The target is the flagellar biosynthesis protein FlgC from Desulfobulbales.

Target sequence: MISGIQSALSGAQAFSAKIESNAHNIANLNTEGYRKSRVVLSAGVAQSVQATVGRVDAPGPVVNEETAQGYAVRELSNVDLGEEIPDLMRNTHGYAANLRTVQVSDNMLQTLLDIKA

Starting binder: SKFAEYLSQVEELIELLREMFEEAEEFVDEEPELIKILEQLAKILKKTYKELEEVLKSQPNVSPEEEKRARKNLKEMEELIKEIEKVIEKAKKN

Predicted complex (target, then binder):
Amino acid sequence: MISGIQSALSGAQAFSAKIESNAHNIANLNTEGYRKSRVVLSAGVAQSVQATVGRVDAPGPVVNEETAQGYAVRELSNVDLGEEIPDLMRNTHGYAANLRTVQVSDNMLQTLLDIKA
Amino acid sequence: SKFAEYLSQVEELIELLREMFEEAEEFVDEEPELIKILEQLAKILKKTYKELEEVLKSQPNVSPEEEKRARKNLKEMEELIKEIEKVIEKAKKN
Repeated sequence: MISGIQSALSGAQAFSAKIESNAHNIANLNTEGYRKSRVVLSAGVAQSVQATVGRVDAPGPVVNEETAQGYAVRELSNVDLGEEIPDLMRNTHGYAANLRTVQVSDNMLQTLLDIKA
Repeated sequence: SKFAEYLSQVEELIELLREMFEEAEEFVDEEPELIKILEQLAKILKKTYKELEEVLKSQPNVSPEEEKRARKNLKEMEELIKEIEKVIEKAKKN
């Protein structure tokens, strides 16, 4: 009963970390040489889920940019909005679903206490 | 009745967890970390199954309709657990 609520809360925290990673990657889309982050989920203590942030070391594309002195070579970030936006939407849905699970589990606990009273 | 209210909440939980499962299943091959979420869903279902089973045994005046709802909920949870565990096993082989 308590462990079910704790598991749903850790799930919400895990998706929150993934959303923060998505937001950071998107904020750095145009940052030269930026390497995107990814969140890895693992089993934690007491039936919890833990999030660990890692870096994806693949290089971004290289472009020539026009400057006052001609063209300069610049490495773009390895962030791909085609991946990041759908990923953010999925993580937002996962976050919301975990919060709703907490709400339903809490309501069930209250109802069980009323039954046994 | 409070038992009927509990059954309705169990049914709501089953629907929610099924939606979460179907969404995770669609992308688990692309995002293996979703396996941990699937394991969490199965744990919630197993705990809820045991709780409903215990309440059903302890209730002295369960109507035939309430008993039928409870047994349907138990069966649905059992089937969903099996589906989730099958997807987990398949995903771990990748």

Every structure and binding effect here is a computed prediction, not a measurement.

Q: The binder's Lys47, on helix 2, rests against the target's Met1. Does Lys47Gln impair binding?

A: No, it improves predicted binding. The glutamine forms a hydrogen bond with the target's Ser3, which suggests that a neutral amide suits this small polar neighbour better than a long, charged side chain. This variant becomes the working design.

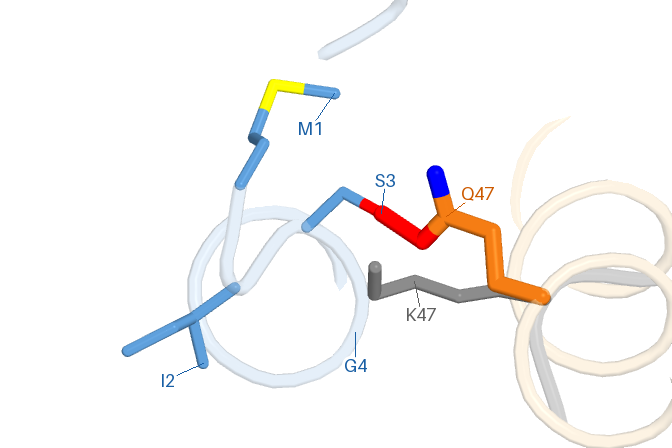
Lys47Gln, with the old side chain in gray, the new one in orange, and target residues Met1, Ile2, Ser3 and Gly4 in blue. In every panel, a dashed line is a polar contact in that particular model; some don't hold up in repeat predictions, and the text doesn't count them.

Q: On helix 1, the binder's Glu12 makes a salt bridge with the target's Arg100 and touches Val104. Could Glu12Arg give the binder a tighter hold?

A: No, the predicted hold is far looser, and no reliable bound arrangement emerges. The mutation probably replaces attraction to Arg100 with repulsion between positive charges. Glu12 stays.

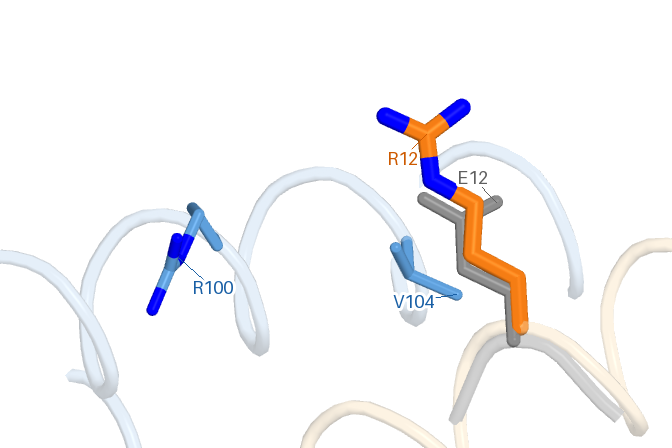
Glu12Arg beside the target's Arg100 and Val104.

Q: The binder's Tyr6 lies against the target's Met108 and Leu112. What does Tyr6Met do to affinity?

A: It sharply reduces predicted affinity, leaving the binder's placement uncertain. Methionine is hydrophobic, but its thin, flexible chain may be unable to cover this patch as a broad ring does. The working design keeps Tyr6.

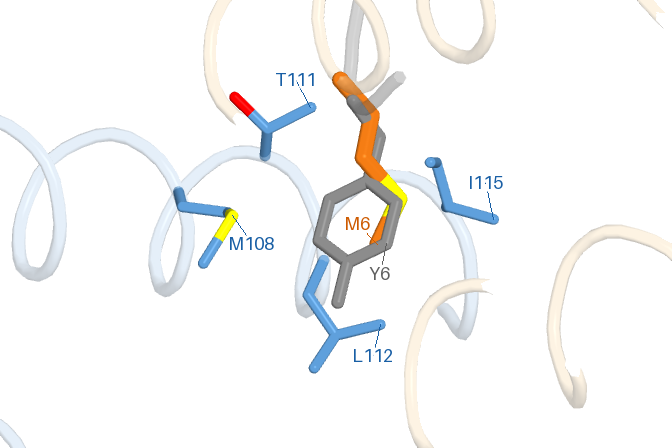
Tyr6Met with the target's Met108, Thr111, Leu112 and Ile115.

Q: The binder's Gln9 hydrogen-bonds to the target's Thr111 and sits against Asn107 and Met108. Does Gln9Ala strengthen the binder's hold?

A: No, predicted binding gets much weaker, with no convincing model of the complex. Alanine has neither glutamine's amide nor its reach, so the hydrogen bond and the packing are probably lost together. The mutation is dropped.

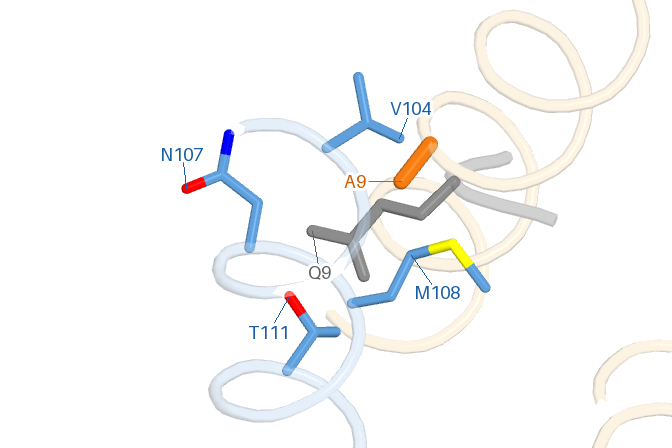
Gln9Ala among the target's Val104, Asn107, Met108 and Thr111.

Q: Back on helix 2, the binder's Lys36 touches the target's Ala43. Is Lys36Tyr likely to make the binder stickier?

A: Yes, it is predicted to be stickier. The tyrosine lies along a target strand, covering Leu41, Ser42 and Ala43, and elsewhere the binder's Val55 meets the target's Leu112. A flat ring plausibly buries more of the strand than lysine can. Tyr36 joins the working design.

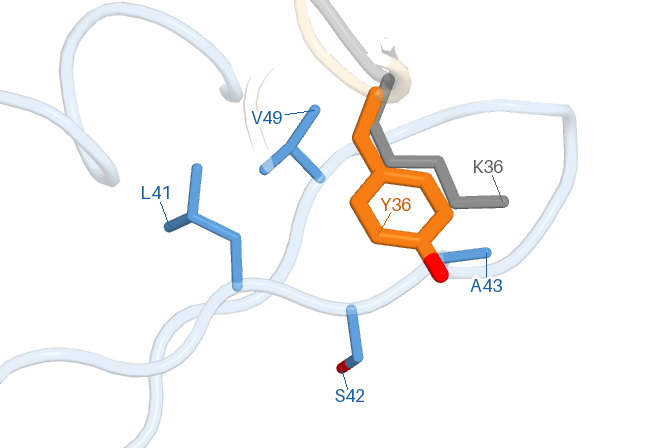
Lys36Tyr with the target's Leu41, Ser42, Ala43 and Val49.

Q: The binder's Glu23 only grazes the target's His93. Would the binder bind better or worse after Glu23Gln?

A: Neither, predicted binding is similar. Glutamine makes the same glancing contact, so the charge seems to matter little here. The working design is unchanged.

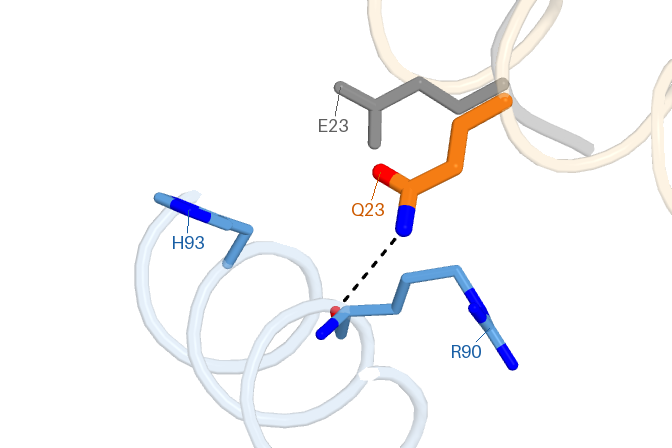
Glu23Gln near the target's Arg90 and His93.

Q: In the working design, Tyr6 now contacts the target's Met108, Thr111, Leu112 and Ile115. Does Tyr6Phe impair binding?

A: No, predicted binding is left intact. Phenylalanine touches the same residues. Set beside the methionine result, this suggests that the aromatic ring does the work and the hydroxyl is dispensable. With nothing gained, Tyr6 stays.

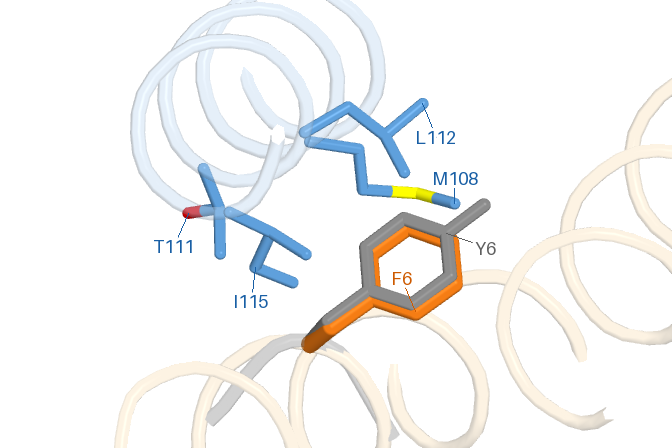
Tyr6Phe with the target's Met108, Thr111, Leu112 and Ile115.

Q: The binder's Gln40 leans on the target's Ser7 and hydrogen-bonds both to its backbone and to Asn98. Could Gln40Val give a tighter hold?

A: Yes, the modelled hold is tighter. Valine gives up those hydrogen bonds but still touches Ser7 and adds the target's Ser48 and Val49, while the binder's Gln47 settles against the target's Met1. Compact nonpolar packing may be worth more here than polar bonds, which must repay the cost of shedding water. Val40 is carried forward.

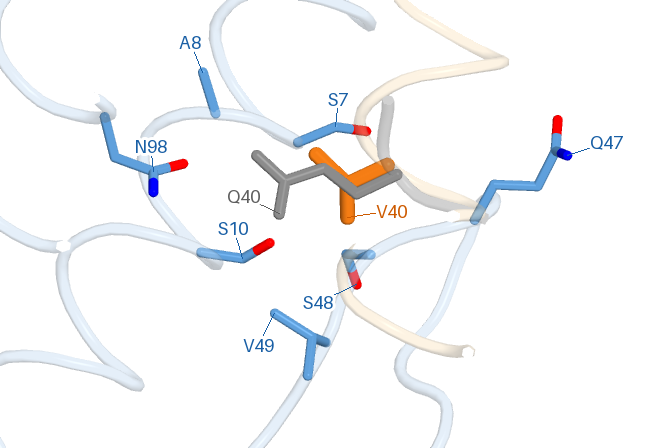
Gln40Val amid target residues including Ser7, Ser48, Val49 and Asn98.

Q: The binder's Gln47 now touches the target's Met1 and hydrogen-bonds to Ser3 and the backbones of Met1 and Gly4. What does Gln47Ile do to affinity?

A: It leaves predicted affinity about the same. Isoleucine simply rests on Ser3, while the binder's Lys43 gains a hydrogen bond to the target's Ser7, which may help offset the lost bonds. The working design retains glutamine.

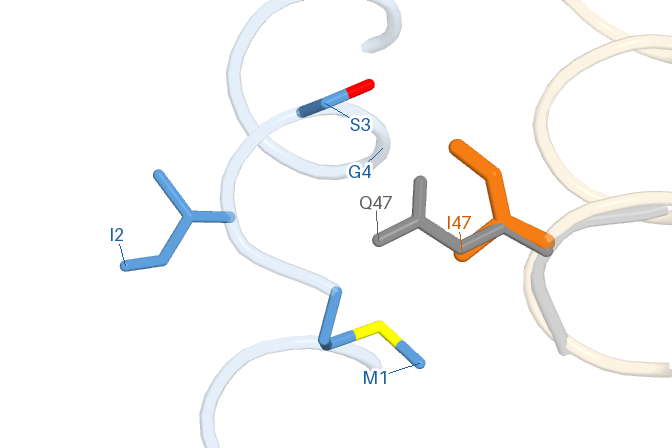
Gln47Ile beside the target's Met1, Ile2, Ser3 and Gly4.

Q: The binder's Glu5 just brushes the target's Thr111. Does Glu5His strengthen the hold?

A: No, computed binding stays roughly where it was. Histidine also only skims Thr111, as befits a position at the rim. Nearby, the binder's Lys2 trades its salt bridge with the target's Asp114 for a backbone hydrogen bond, and Gln9 likewise trades its packing against the target's Asn107. These shifts may cancel out, and Glu5 stays.

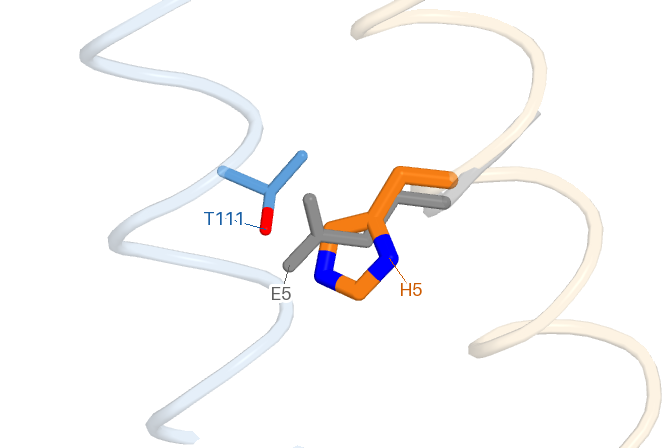
Glu5His next to the target's Thr111.

Q: The binder's Lys43 touches the target's Ser3 and Gln47 and hydrogen-bonds to the backbone of Ala46. Is Lys43Gln likely to make the binder stickier?

A: No, binding is expected to be about unchanged. Only the contact with the target's Gln47 survives, so lysine's other interactions apparently add little. This step is not kept.

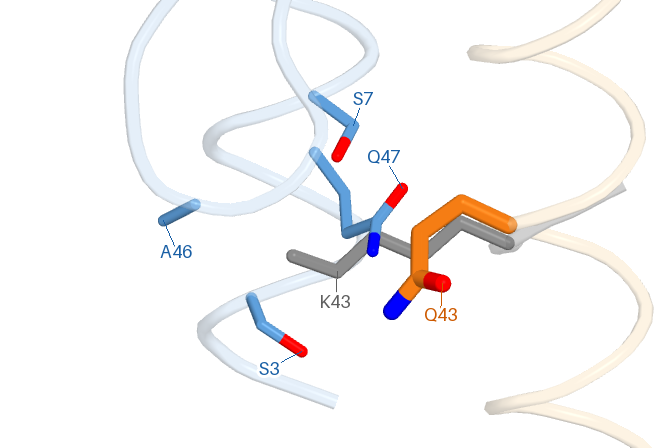
Lys43Gln with the target's Ser3, Ser7, Ala46 and Gln47.

Q: The binder's Phe27 sits against the target's Arg90. Would binding be better or worse after Phe27Trp?

A: Neither, according to the prediction. Aromatic rings often pair well with arginine, but tryptophan meets Arg90 without finding another partner, which may be why its extra size brings nothing. Phe27 remains.

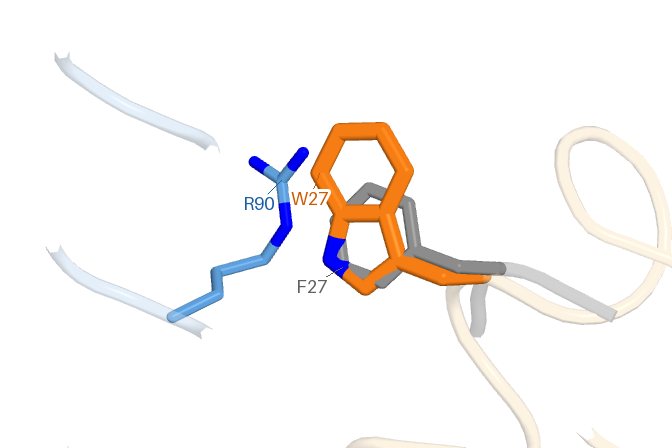
Phe27Trp beside the target's Arg90.

Q: The binder's Lys2 lies against the target's Asp114 and Ile115 and forms a salt bridge with the aspartate. Does Lys2Val impair binding?

A: No, modelled binding holds steady. Valine touches both residues without the salt bridge, and the binder's Tyr6 picks up contact with Ile115. The added packing may compensate, or a charge pair at the helix tip may simply be worth little. Lys2 stays.

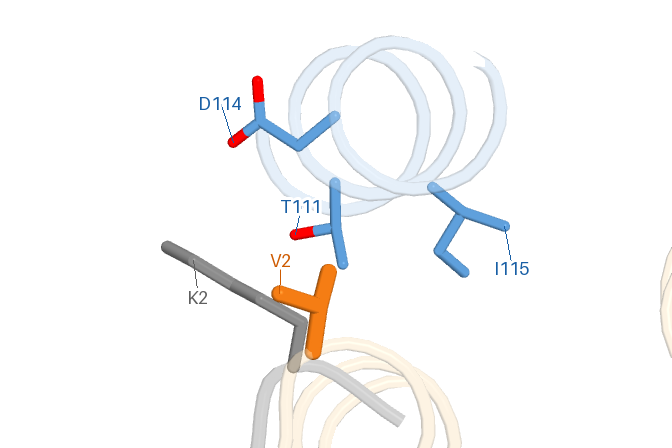
Lys2Val near the target's Thr111, Asp114 and Ile115.

Q: The binder's Ile44 fits against the target's Gly4 and Ala8. Could Ile44Phe tighten the hold?

A: No, the predicted hold is much looser. The ring keeps Gly4 but meets the target's Thr101 instead of Ala8, and the binder's Gln47 no longer rests on the target's Met1. Glycine and alanine let helices approach closely, so a bulky ring probably disturbs a snug fit. The mutation is discarded.

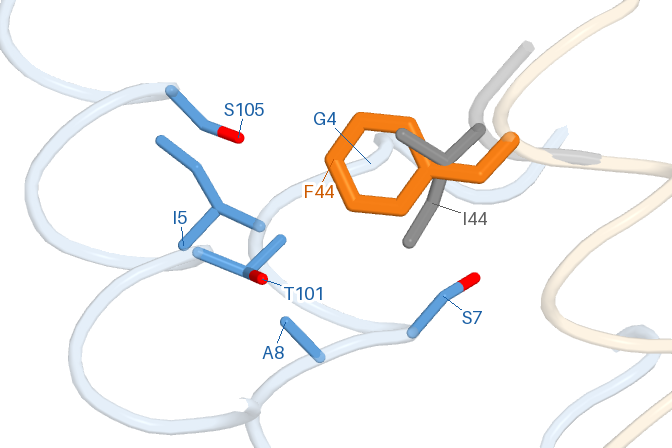
Ile44Phe among target residues including Gly4, Ala8 and Thr101.

Q: The binder's Glu33 touches Val40 and Leu41 on the target's strand. It may be a basic question, but what does Glu33Asp do to affinity?

A: It raises predicted affinity. Aspartate stays against Leu41 and adds a hydrogen bond to its backbone. Since the charge is the same, the likely benefit is geometry, with the shorter side chain placing its carboxylate where the strand can donate a bond. Asp33 enters the working design.

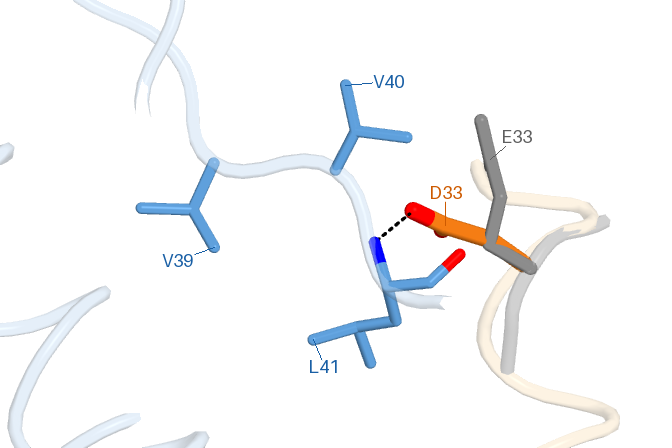
Glu33Asp alongside the target's Val39, Val40 and Leu41.

Q: The binder's Tyr36 now spans the target's Leu41, Ser42, Ala43 and Val49. Does Tyr36Leu strengthen the hold?

A: No, computed binding gets weaker. Leucine keeps the other partners but misses Val49. The binder's Ile37 and Val40 also lose that residue, and Val40 loses the target's Ser48. The ring therefore seems to support a whole cluster, whose loss outweighs a new hydrogen bond and closer packing between the binder's Glu23 and the target's His93. Tyr36 stays.

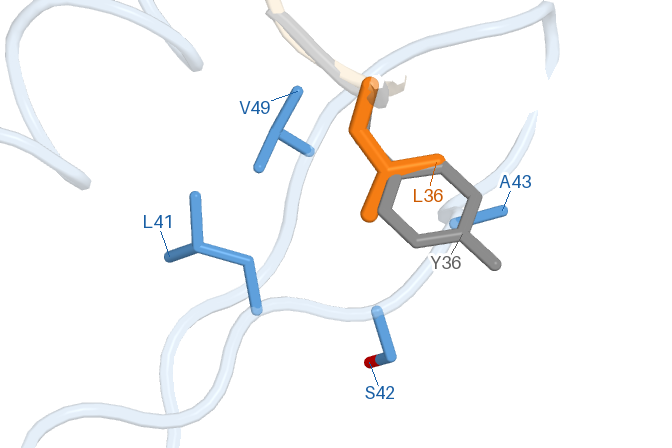
Tyr36Leu with the target's Leu41, Ser42, Ala43 and Val49.

Q: The binder's Leu17 has only a faint contact with the target's Thr101. Is Leu17Asp likely to make the binder stickier?

A: No, predicted binding is essentially unchanged. Aspartate finds no lasting partner on the target, while the binder's Leu13 gains contact with Thr101. Position 17 appears to contribute little directly, though that does not show that the binder's own fold would welcome a charge there. Leu17 is retained.

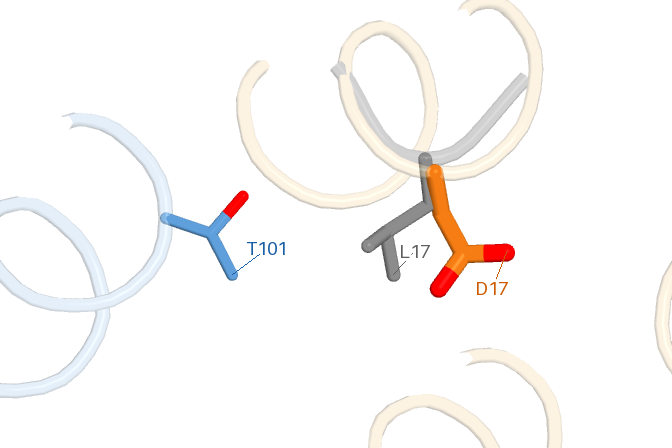
Leu17Asp near the target's Thr101.

Q: The binder's Glu12 still pairs with the target's Arg100 and touches Val104. Would binding be better or worse after Glu12Asp?

A: Neither, it is expected to be similar, even though aspartate makes no consistent target contact. The salt bridge thus looks dispensable, and the earlier arginine result more likely reflects added positive charge or bulk than a lost bond. The working design keeps Glu12.

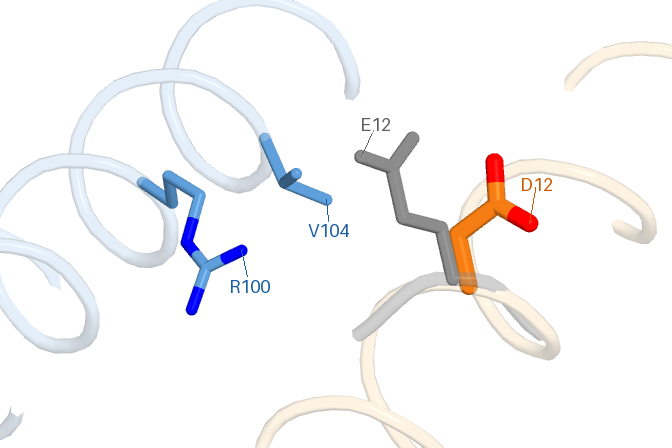
Glu12Asp beside the target's Arg100 and Val104.

Q: At this step, the binder's Tyr6 rests on the target's Met108 and Leu112. Does Tyr6Arg impair binding?

A: Yes, predicted binding is severely impaired, and the binder has no dependable placement. Arginine removes the ring and brings a charge to a hydrophobic patch, both probably costly. The mutation is left out.

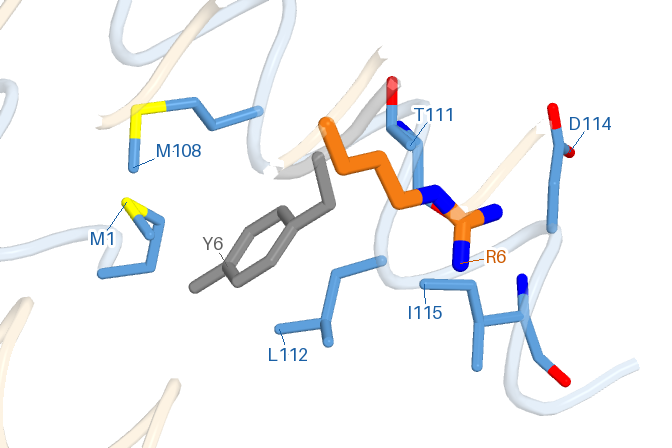
Tyr6Arg laid onto the earlier design's pose, with target residues including Met108, Thr111, Leu112 and Ile115.

The best design carries Lys47Gln, Lys36Tyr, Gln40Val and Glu33Asp. It is predicted to bind far better than the starting binder, with a confidently modelled interface.

Final binder: SKFAEYLSQVEELIELLREMFEEAEEFVDEEPDLIYILEVLAKILKQTYKELEEVLKSQPNVSPEEEKRARKNLKEMEELIKEIEKVIEKAKKN

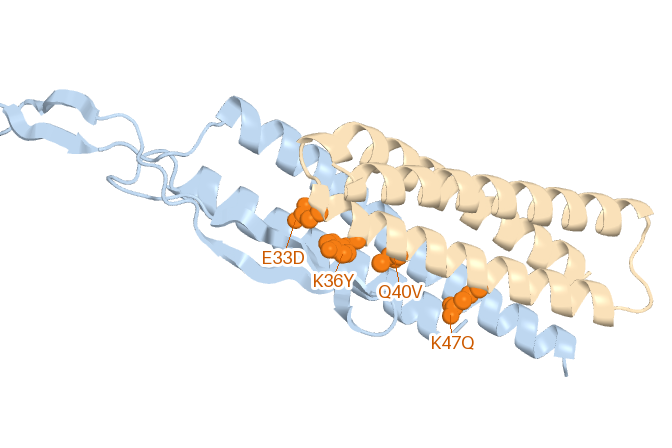
The whole final complex, with the target in pale blue, the binder in pale orange and the side chains that differ from the start as orange spheres.

On binder helix 1, the predictions favor an aromatic ring at position 6, either tyrosine or phenylalanine, against the target's Met108 and Leu112. They also favor glutamine at 9, long enough to pack and to hydrogen-bond with the target's Thr111. Position 12, near the target's Arg100, accepts either acidic residue.

On helix 2, where all the predicted gains arise, they favor a short aspartate at 33 to bond with the backbone of the target's Leu41, a broad tyrosine at 36 to cover the strand, and a compact valine at 40 against the target's Ser7, Ser48 and Val49. Isoleucine at 44 suits the close approach to the target's Gly4 and Ala8. At 47, neutral glutamine is preferred to lysine, with isoleucine doing about as well as glutamine.

The mutations tried at binder positions 2, 5, 17, 23, 27 and 43 make little computed difference. What the predictions disfavor is losing the ring at 6 or 36, trimming 9 to alanine, placing arginine at 12, or crowding 44 with phenylalanine.